Stepwise mutation of a minibinder against a Bacteroidota pyrophosphokinase

A target leucine, lying against both helices of the binder, marked the middle of an elongated site rich in leucine and valine and bordered by glutamates. The target was 2-amino-4-hydroxy-6-hydroxymethyldihydropteridine pyrophosphokinase from Bacteroidota, and the binder had 73 residues. All structures were modelled, and effects on binding were computed from those models rather than measured.

Target sequence: MKDLVIGLGSNLGDRRENLNEAIRRMASFFGEPVRVSTFIETEPWGFESGNRFMNGAALFSVELVELVEGVELVEGVELVELVELVEGVELLKKLQGIEREMGRVRKVETEGYSDRIIDLDILFYGDMVYSSPELTIPHPHLHEREFVLKPLVEICPGRVHPVLKLTISDLIGLPAVG

Starting binder: DEELEIIKKLVRELVEIKREYLEKLEELKEKGLEEEYKKYLKEAKKHMRKLDKDIIRPIKEYLEDWFKENGKN

Backbone model:
Amino acid sequence: MKDLVIGLGSNLGDRRENLNEAIRRMASFFGEPVRVSTFIETEPWGFESGNRFMNGAALFSVELVELVEGVELVEGVELVELVELVEGVELLKKLQGIEREMGRVRKVETEGYSDRIIDLDILFYGDMVYSSPELTIPHPHLHEREFVLKPLVEICPGRVHPVLKLTISDLIGLPAVG
Amino acid sequence: DEELEIIKKLVRELVEIKREYLEKLEELKEKGLEEEYKKYLKEAKKHMRKLDKDIIRPIKEYLEDWFKENGKN
């Protein structure tokens, strides 16, 4: 079992219902959430809007592909990385599918910014560390954002960030969260 | 998605192949069958290198390309 931690945001329509609906849709793939934070109202990040966001976080416990740890058969042949990559693609596809079905138009930076019915982000997936221009797990900015850390403290205060080696409770106390 | 389901099936088969090799190697070791262990290990390594070249690396490249086209960050 791996912990899947998802950040949620909405600033269009019935925001609370949008977050609840997204959680119900995610539950159909990941099972019932282990914990769901309260939802908080925040200012839009990274663009101007008259619509305030509602943000939250949800924790799921998902099944893992069991890997037999042991003697390395061939140097450089690592199935763990392949499995994590497959799981990452699957997770992202499912989240993007939910966003699309709920009516989110994917943002195109050159065409401007828009309000969102729903925005779903992978914050953590077990202890997975993956970084590319297109996808970073753990989420690259979660430790800098109070609207992410506040919900996280409610649902997993003791979770250790696999890169930063600090708990969520530690992270929210740092000056950079500002 | 048909492509992802095919890839998931292949990856599960790769994991099972590795598991079976490791389990058999452990069995041979526990029985003290050192020469059989060495022979089986050599065959397992040869097969895993072929799987890496023919299947694992192409799947990794495909998935990494998918992220370039569909990544969120």

Step 1 combined binder mutations Leu25Trp, Lys60Ala, Leu63Tyr and Lys72Met. Lys60 had formed a salt bridge with target Glu81, Leu63 had rested on target Leu85, Val86 and Val89, and the other two made only glancing contact. The predicted result was a steep decline in affinity from the starting design. No reliable pose emerged, although crowding by the larger Tyr63 was one possible cause.

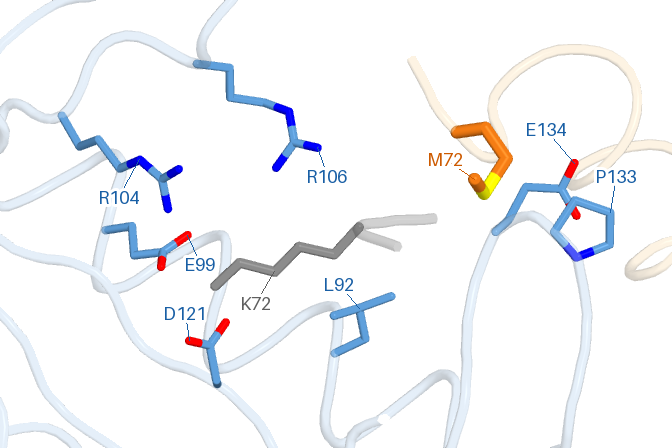
Lys72Met laid onto the earlier pose near target Glu99, Arg106 and Glu134, with the old side chain gray, the new one orange and target residues blue. Dashes in these pictures mark polar contacts in a single prediction; some don't hold up in repeat predictions, and the text doesn't count them.

Step 2 introduced Leu4Glu, Arg19Ile, Ile59Tyr and Lys60Gln. On the target, Leu4 had touched Val89 and Glu90, while the others had met Val68, Leu82 and Glu81, respectively. What this variant did to predicted binding was reduce it sharply. It could not be placed with confidence, but Glu4 may have been repelled by target Glu90.

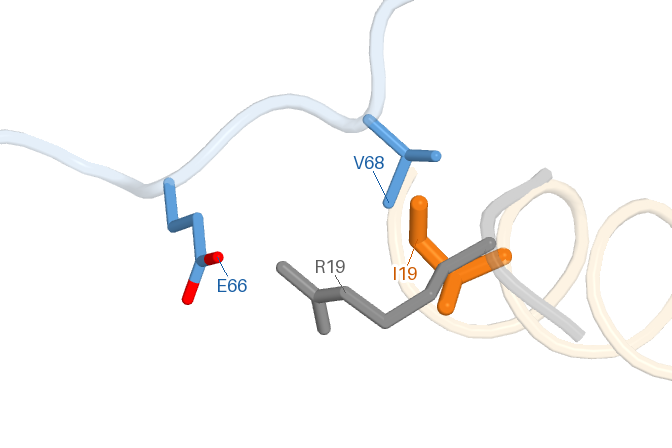
Arg19Ile laid onto the earlier pose beside target Glu66 and Val68.

Step 3 comprised Leu14Met, Val15Leu, Lys60Tyr and Asn70Leu. Leu14 had touched target Leu79, Val15 target Val65 and Leu67, and Lys60 target Glu81, while Asn70 made a backbone hydrogen bond to target Gln96. Modelling suggested that the binder lost affinity. Met14 kept its partner, Leu15 moved to target Leu79 and Val83, and Tyr60 and Leu70 found nonpolar contacts. These apparently did not repay the interactions given up.

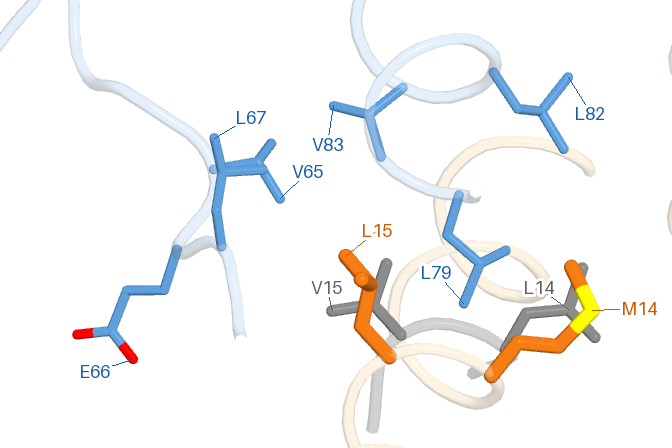
Val15Leu and Leu14Met among target Val65, Leu67, Leu79 and Val83.

Step 4 made Asp1Val, Arg49Pro, Asp52Asn and Phe67Tyr. The first three had contacted target Lys93, Val74 and Val77, respectively, and Phe67 had sat among target Leu85, Gly88, Val89, Leu92 and Leu135. The set was expected to lower affinity. Tyr67 added hydrogen bonds to the target backbone, but the salt bridge from Asp1 disappeared, and Pro49 probably strained the binder's second helix.

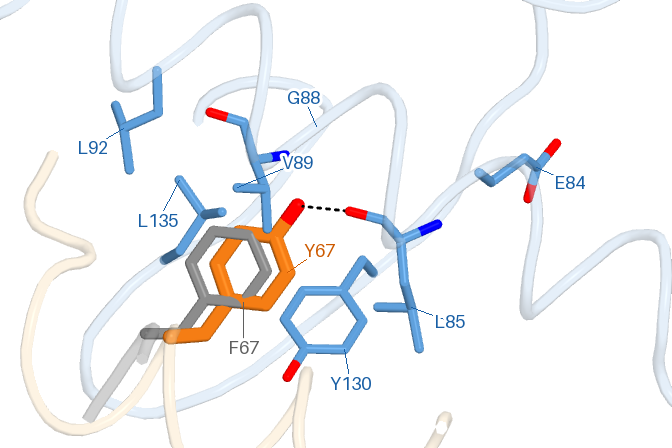
Phe67Tyr among target Leu85, Val89, Leu92, Tyr130 and Leu135.

Step 5 tested Lys45Phe, at a second-helix position that had leaned on target Leu73 and Val74. With this mutation, the binder was predicted to underperform the starting design, still the best so far. The ring found no lasting partner, and binder Met48, Arg49 and Asp52 lost their packing, suggesting that this stretch of helix had loosened from the target.

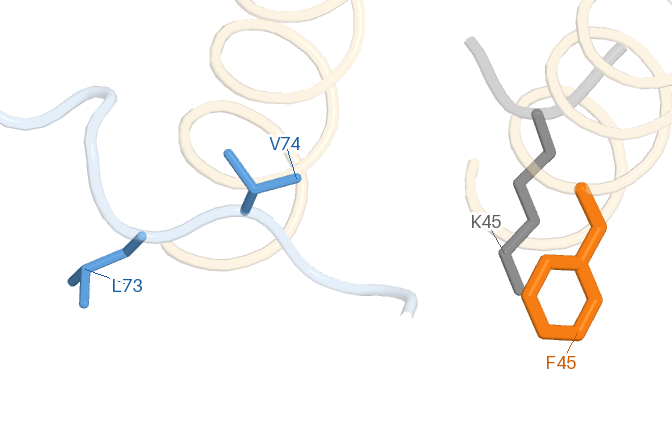
Lys45Phe beside target Leu73 and Val74.

Step 6 combined Ile7Thr, Glu16Gln, Arg19Lys and Lys46Glu. Ile7 had grazed target Val86, Arg19 had lain against target Val68, and the others had no stable contact. Computed affinity showed no real departure from the starting design, which was retained. Lys19 preserved the Val68 contact, and the other positions were probably too peripheral to matter much.

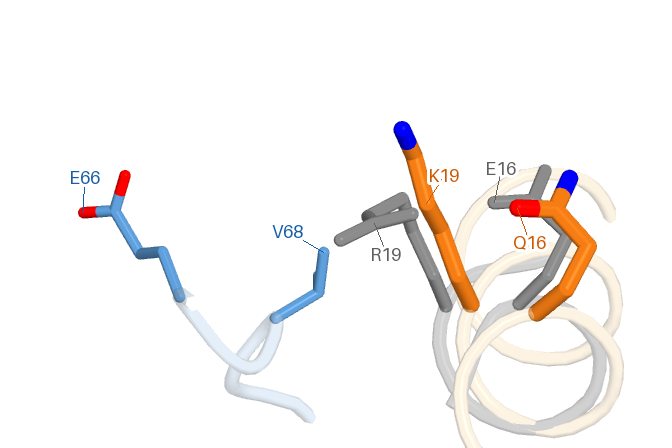
Arg19Lys and Glu16Gln near target Glu66 and Val68.

Step 7 made Lys18Phe in the first helix, where the lysine had touched target Leu79. Its effect on predicted binding was to improve it, and the mutation was carried forward. Phe18 kept that partner and reached target Leu67, Gly70, Leu73 and Val74, a largely nonpolar patch that probably suited a ring better than a charged amine. Binder Asp52 and Arg57 also gained hydrogen bonds to the target backbone, while Lys60 parted from target Glu81.

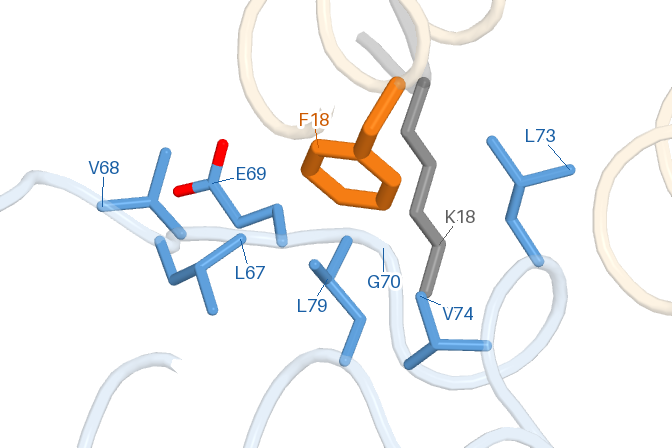
Lys18Phe among target Leu67, Gly70, Leu73, Val74 and Leu79.

Step 8 introduced Leu14Tyr, one turn from binder Phe18, where the leucine only brushed target Leu79 and Leu82. Modelling suggested that the binder lost much of its affinity relative to the Lys18Phe design. No dependable pose remained to explain this. The position may have lacked room for tyrosine despite its light contact with the target.

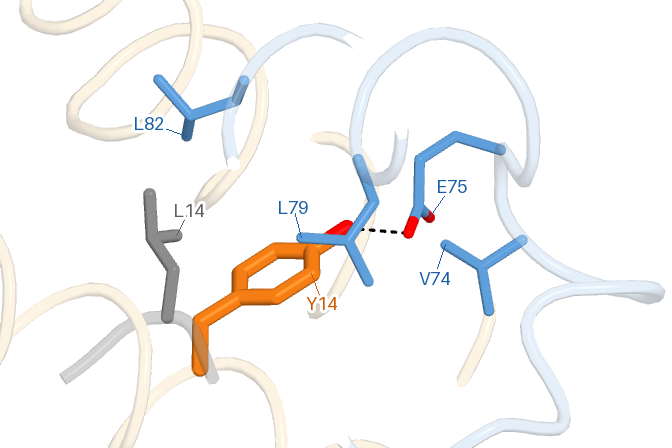
Leu14Tyr near target Val74, Leu79 and Leu82.

Step 9 joined Phe18Met, Lys45Ile, Lys60Leu and Phe67Tyr. Phe18 had covered its nonpolar patch, Lys45 had touched target Glu72, Lys60 target Glu78 and Leu82, and Phe67 target Val89, Leu92, Glu134 and Leu135. Together the mutations were expected to lower affinity greatly. Ile45 and Leu60 broadened their packing, but Met18 lost target Leu67 and Gly70, and Tyr67 lost target Leu92 and Leu135. Poorer filling at both sites plausibly outweighed the gains.

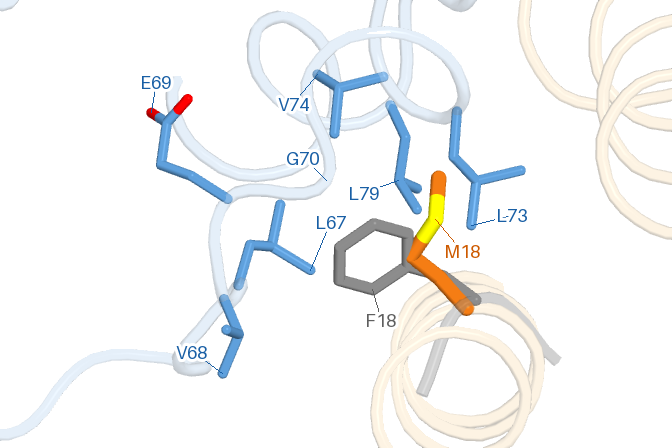
Phe18Met among target Leu67, Gly70, Leu73, Val74 and Leu79.

Step 10 tested Phe67Leu alone, replacing the ring that lay among target Val89, Leu92, Glu134 and Leu135. With leucine there, the binder was predicted to outbind the best design so far, and the mutation was kept alongside Lys18Phe. Binder Leu67 exchanged target Leu92 for Tyr130 and retained the other partners. The smaller, branched side chain may have matched the shape of this pocket better while remaining nonpolar.

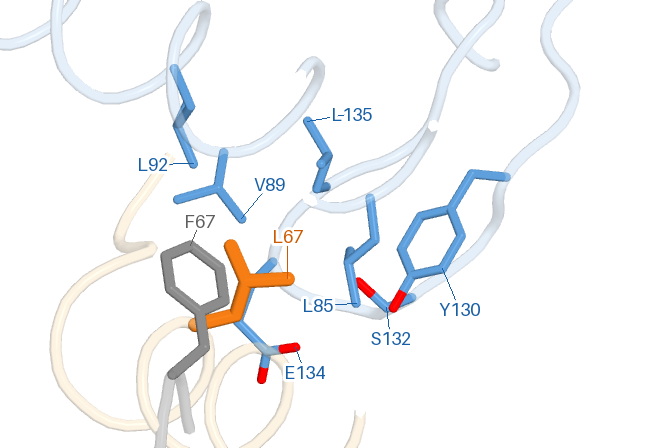
Phe67Leu among target Val89, Leu92, Tyr130, Glu134 and Leu135.

Step 11 made Gly71Ala in the binder's terminal loop, which had skimmed target Leu92, Gln96 and Glu134. The affinity prediction was essentially unchanged from the best design so far, and the mutation was not adopted. Ala71 settled against target Glu134, a contact probably too small and exposed to contribute.

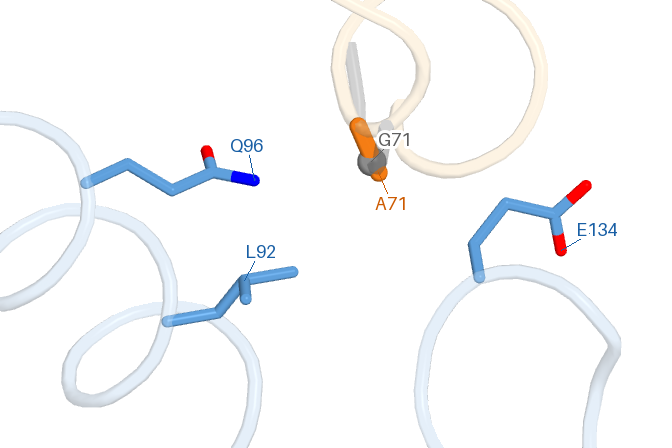
Gly71Ala near target Leu92, Gln96 and Glu134.

Step 12 introduced Lys31Ala at a first-helix position with no persistent target contact. What it did to modelled binding was essentially nothing, and it was set aside. Ala31 likewise stayed clear of the target, consistent with a position outside the interface.

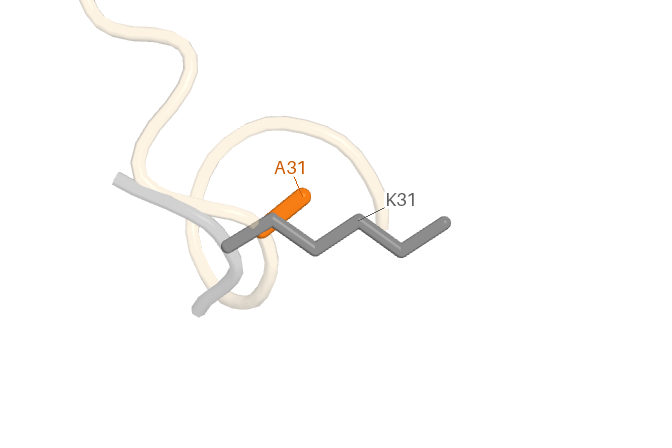
Lys31Ala, with no target residue near enough to be drawn.

Step 13 combined Arg49Ile, Ile59Pro, Leu63Val and Leu67Gln. Arg49 had touched target Val74, Ile59 target Leu82, and Leu63 target Leu85 and Val86, while binder Leu67 occupied the pocket by target Tyr130. Modelling indicated a large loss of affinity and gave no trustworthy pose. Proline could have disrupted the second helix and glutamine brought polarity to a nonpolar pocket, but these effects could not be separated.

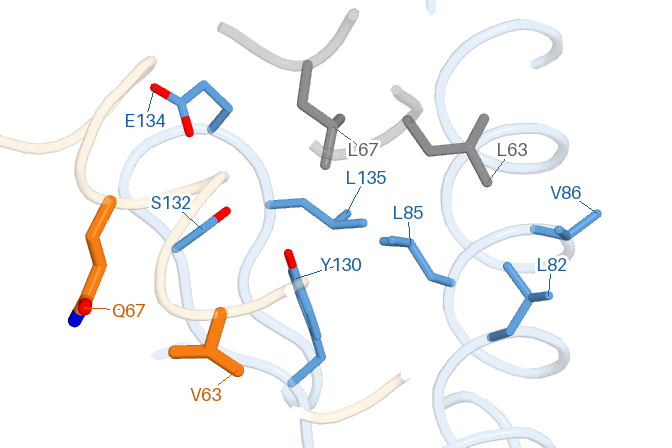
Leu67Gln and Leu63Val laid onto the earlier pose near target Leu85, Val86, Tyr130 and Leu135.

Step 14 comprised Phe18Met, Lys45Pro, Arg49Lys and Asp52Pro. Phe18 now lay on target Val77 and Leu79, Lys45 and Arg49 on target Val74, and Asp52 on target Val77, with a hydrogen bond to the backbone of target Glu78. The set was expected to weaken binding severely. That bond vanished, as did the packing on Val74 and Val77. Two prolines probably distorted the helix, although removal of the Phe18 ring may also have contributed.

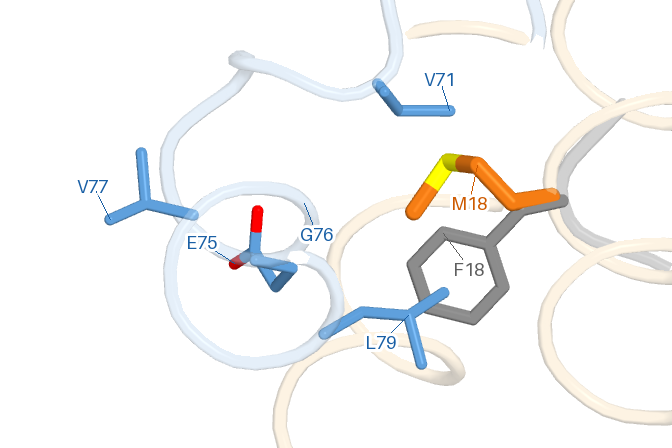
Phe18Met near target Val71, Val77 and Leu79.

Step 15 made Ile7Leu, Lys45Ala, Leu67Val and Lys68Met. Ile7 and Lys68 had been marginal contacts, Lys45 had touched target Val74, and binder Leu67 had met target Val89, Tyr130, Glu134 and Leu135. With these mutations, the binder was predicted to fall behind the best design so far. Met68 engaged target Glu134, but Ala45 held no contact and Val67 lost target Val89 and Tyr130, suggesting that both replacements were too short.

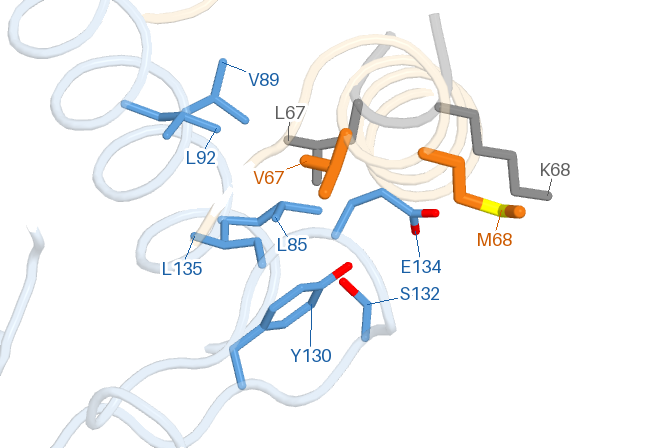
Leu67Val and Lys68Met near target Val89, Tyr130, Glu134 and Leu135.

Step 16 introduced Leu4Phe, Lys45Gln, Asp52Glu and Lys60Met. Leu4 had touched target Glu90 and Lys93, Lys45 target Val74, and Asp52 target Val77 and Glu78, while Lys60 formed a salt bridge with that glutamate. Computed affinity improved over the best design so far, and all four were carried forward. Phe4 added target Val86 and Val89, Gln45 hydrogen-bonded to the backbone of target Leu73, and Met60 spread across target Glu78, Glu81, Leu82 and Leu85. Glu52 kept the hydrogen bond to the Glu78 backbone despite their like charges. Broader packing and the new bond probably outweighed the lost salt bridge, but no single mutation could be credited.

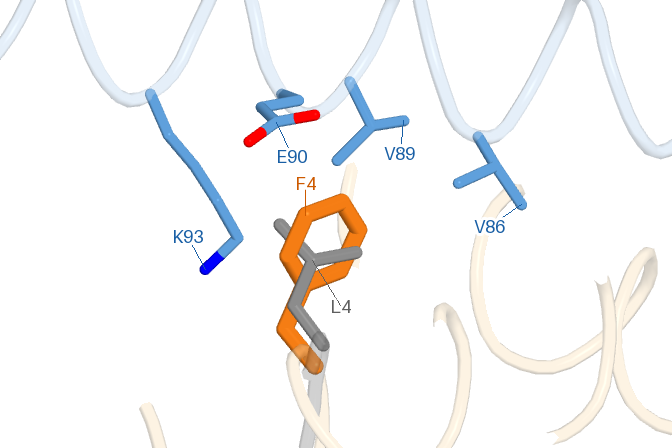
Leu4Phe against target Val86, Val89, Glu90 and Lys93.

Step 17 tested Val11Ala, where the valine had rested on target Leu82 and Val83. It did almost nothing to predicted binding and was not retained. Ala11 only grazed target Leu82 and Val86, so the neutral outcome was not evident from the contacts; neighbouring side chains may have sufficed to hold the helix.

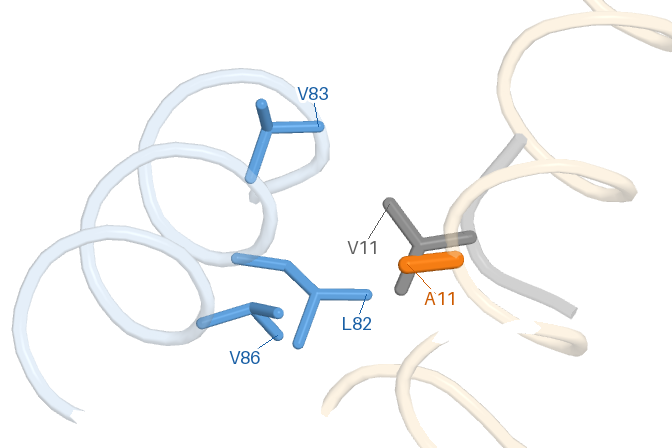
Val11Ala near target Leu82, Val83 and Val86.

Step 18 made Glu61Gln at a second-helix position without a regular target partner. Modelling suggested that the binder retained its affinity, and the best design so far stood. Gln61 also stayed off the target, so this charge appeared to matter little.

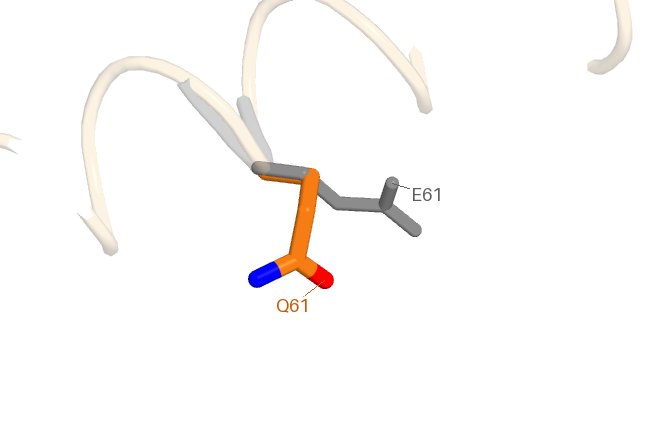
Glu61Gln, with no target residue close enough to appear.

The best design overall came from step 16 and carried Leu4Phe, Lys18Phe, Lys45Gln, Asp52Glu, Lys60Met and Phe67Leu. It was predicted to bind far better than the starting design, and its interface was modelled with confidence.

Final binder: DEEFEIIKKLVRELVEIFREYLEKLEELKEKGLEEEYKKYLKEAQKHMRKLEKDIIRPIMEYLEDWLKENGKN

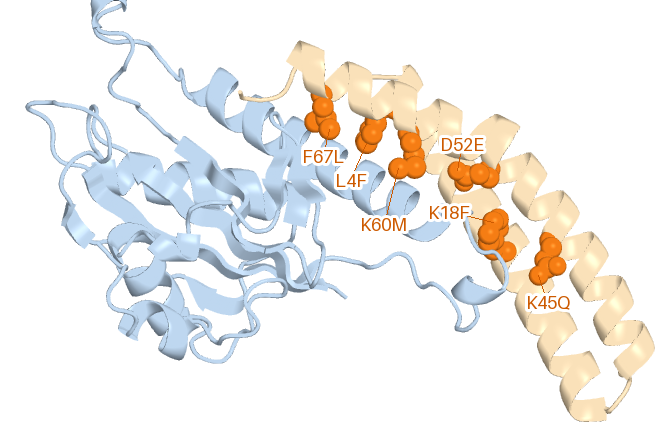
The final complex, with the target pale blue, the binder pale orange and side chains that differ from the start as orange spheres.

Taken together, the predictions favored two intact helices presenting a continuous nonpolar face to target Leu79, Leu82, Leu85, Val86 and Val89. The clearest preferences, each isolated by a single mutation, were phenylalanine at binder position 18, against target Leu79, and leucine at binder position 67, among target Val89, Tyr130 and Leu135. Binder Ile56, Ile59 and Leu63 supplied the aliphatic packing between them. An aromatic ring at position 4, a flexible methionine at 60, and the polar Gln45 and Glu52, both bonded to the target backbone, were favored as a group. At the margins, binder Asp1, Lys8, Arg57 and Lys72 paired with target Lys93, Glu90, Glu78 and Glu99, respectively, although none of these salt bridges was tested alone.

The predictions disfavored tyrosine at binder position 14 and phenylalanine at 45, so added bulk helped only in particular places. They also disfavored every combination containing a proline in the second helix, methionine at 18, or tyrosine, valine or glutamine at 67. Alanine at 11, 31 or 71 and glutamine at 61 were tolerated without predicted benefit.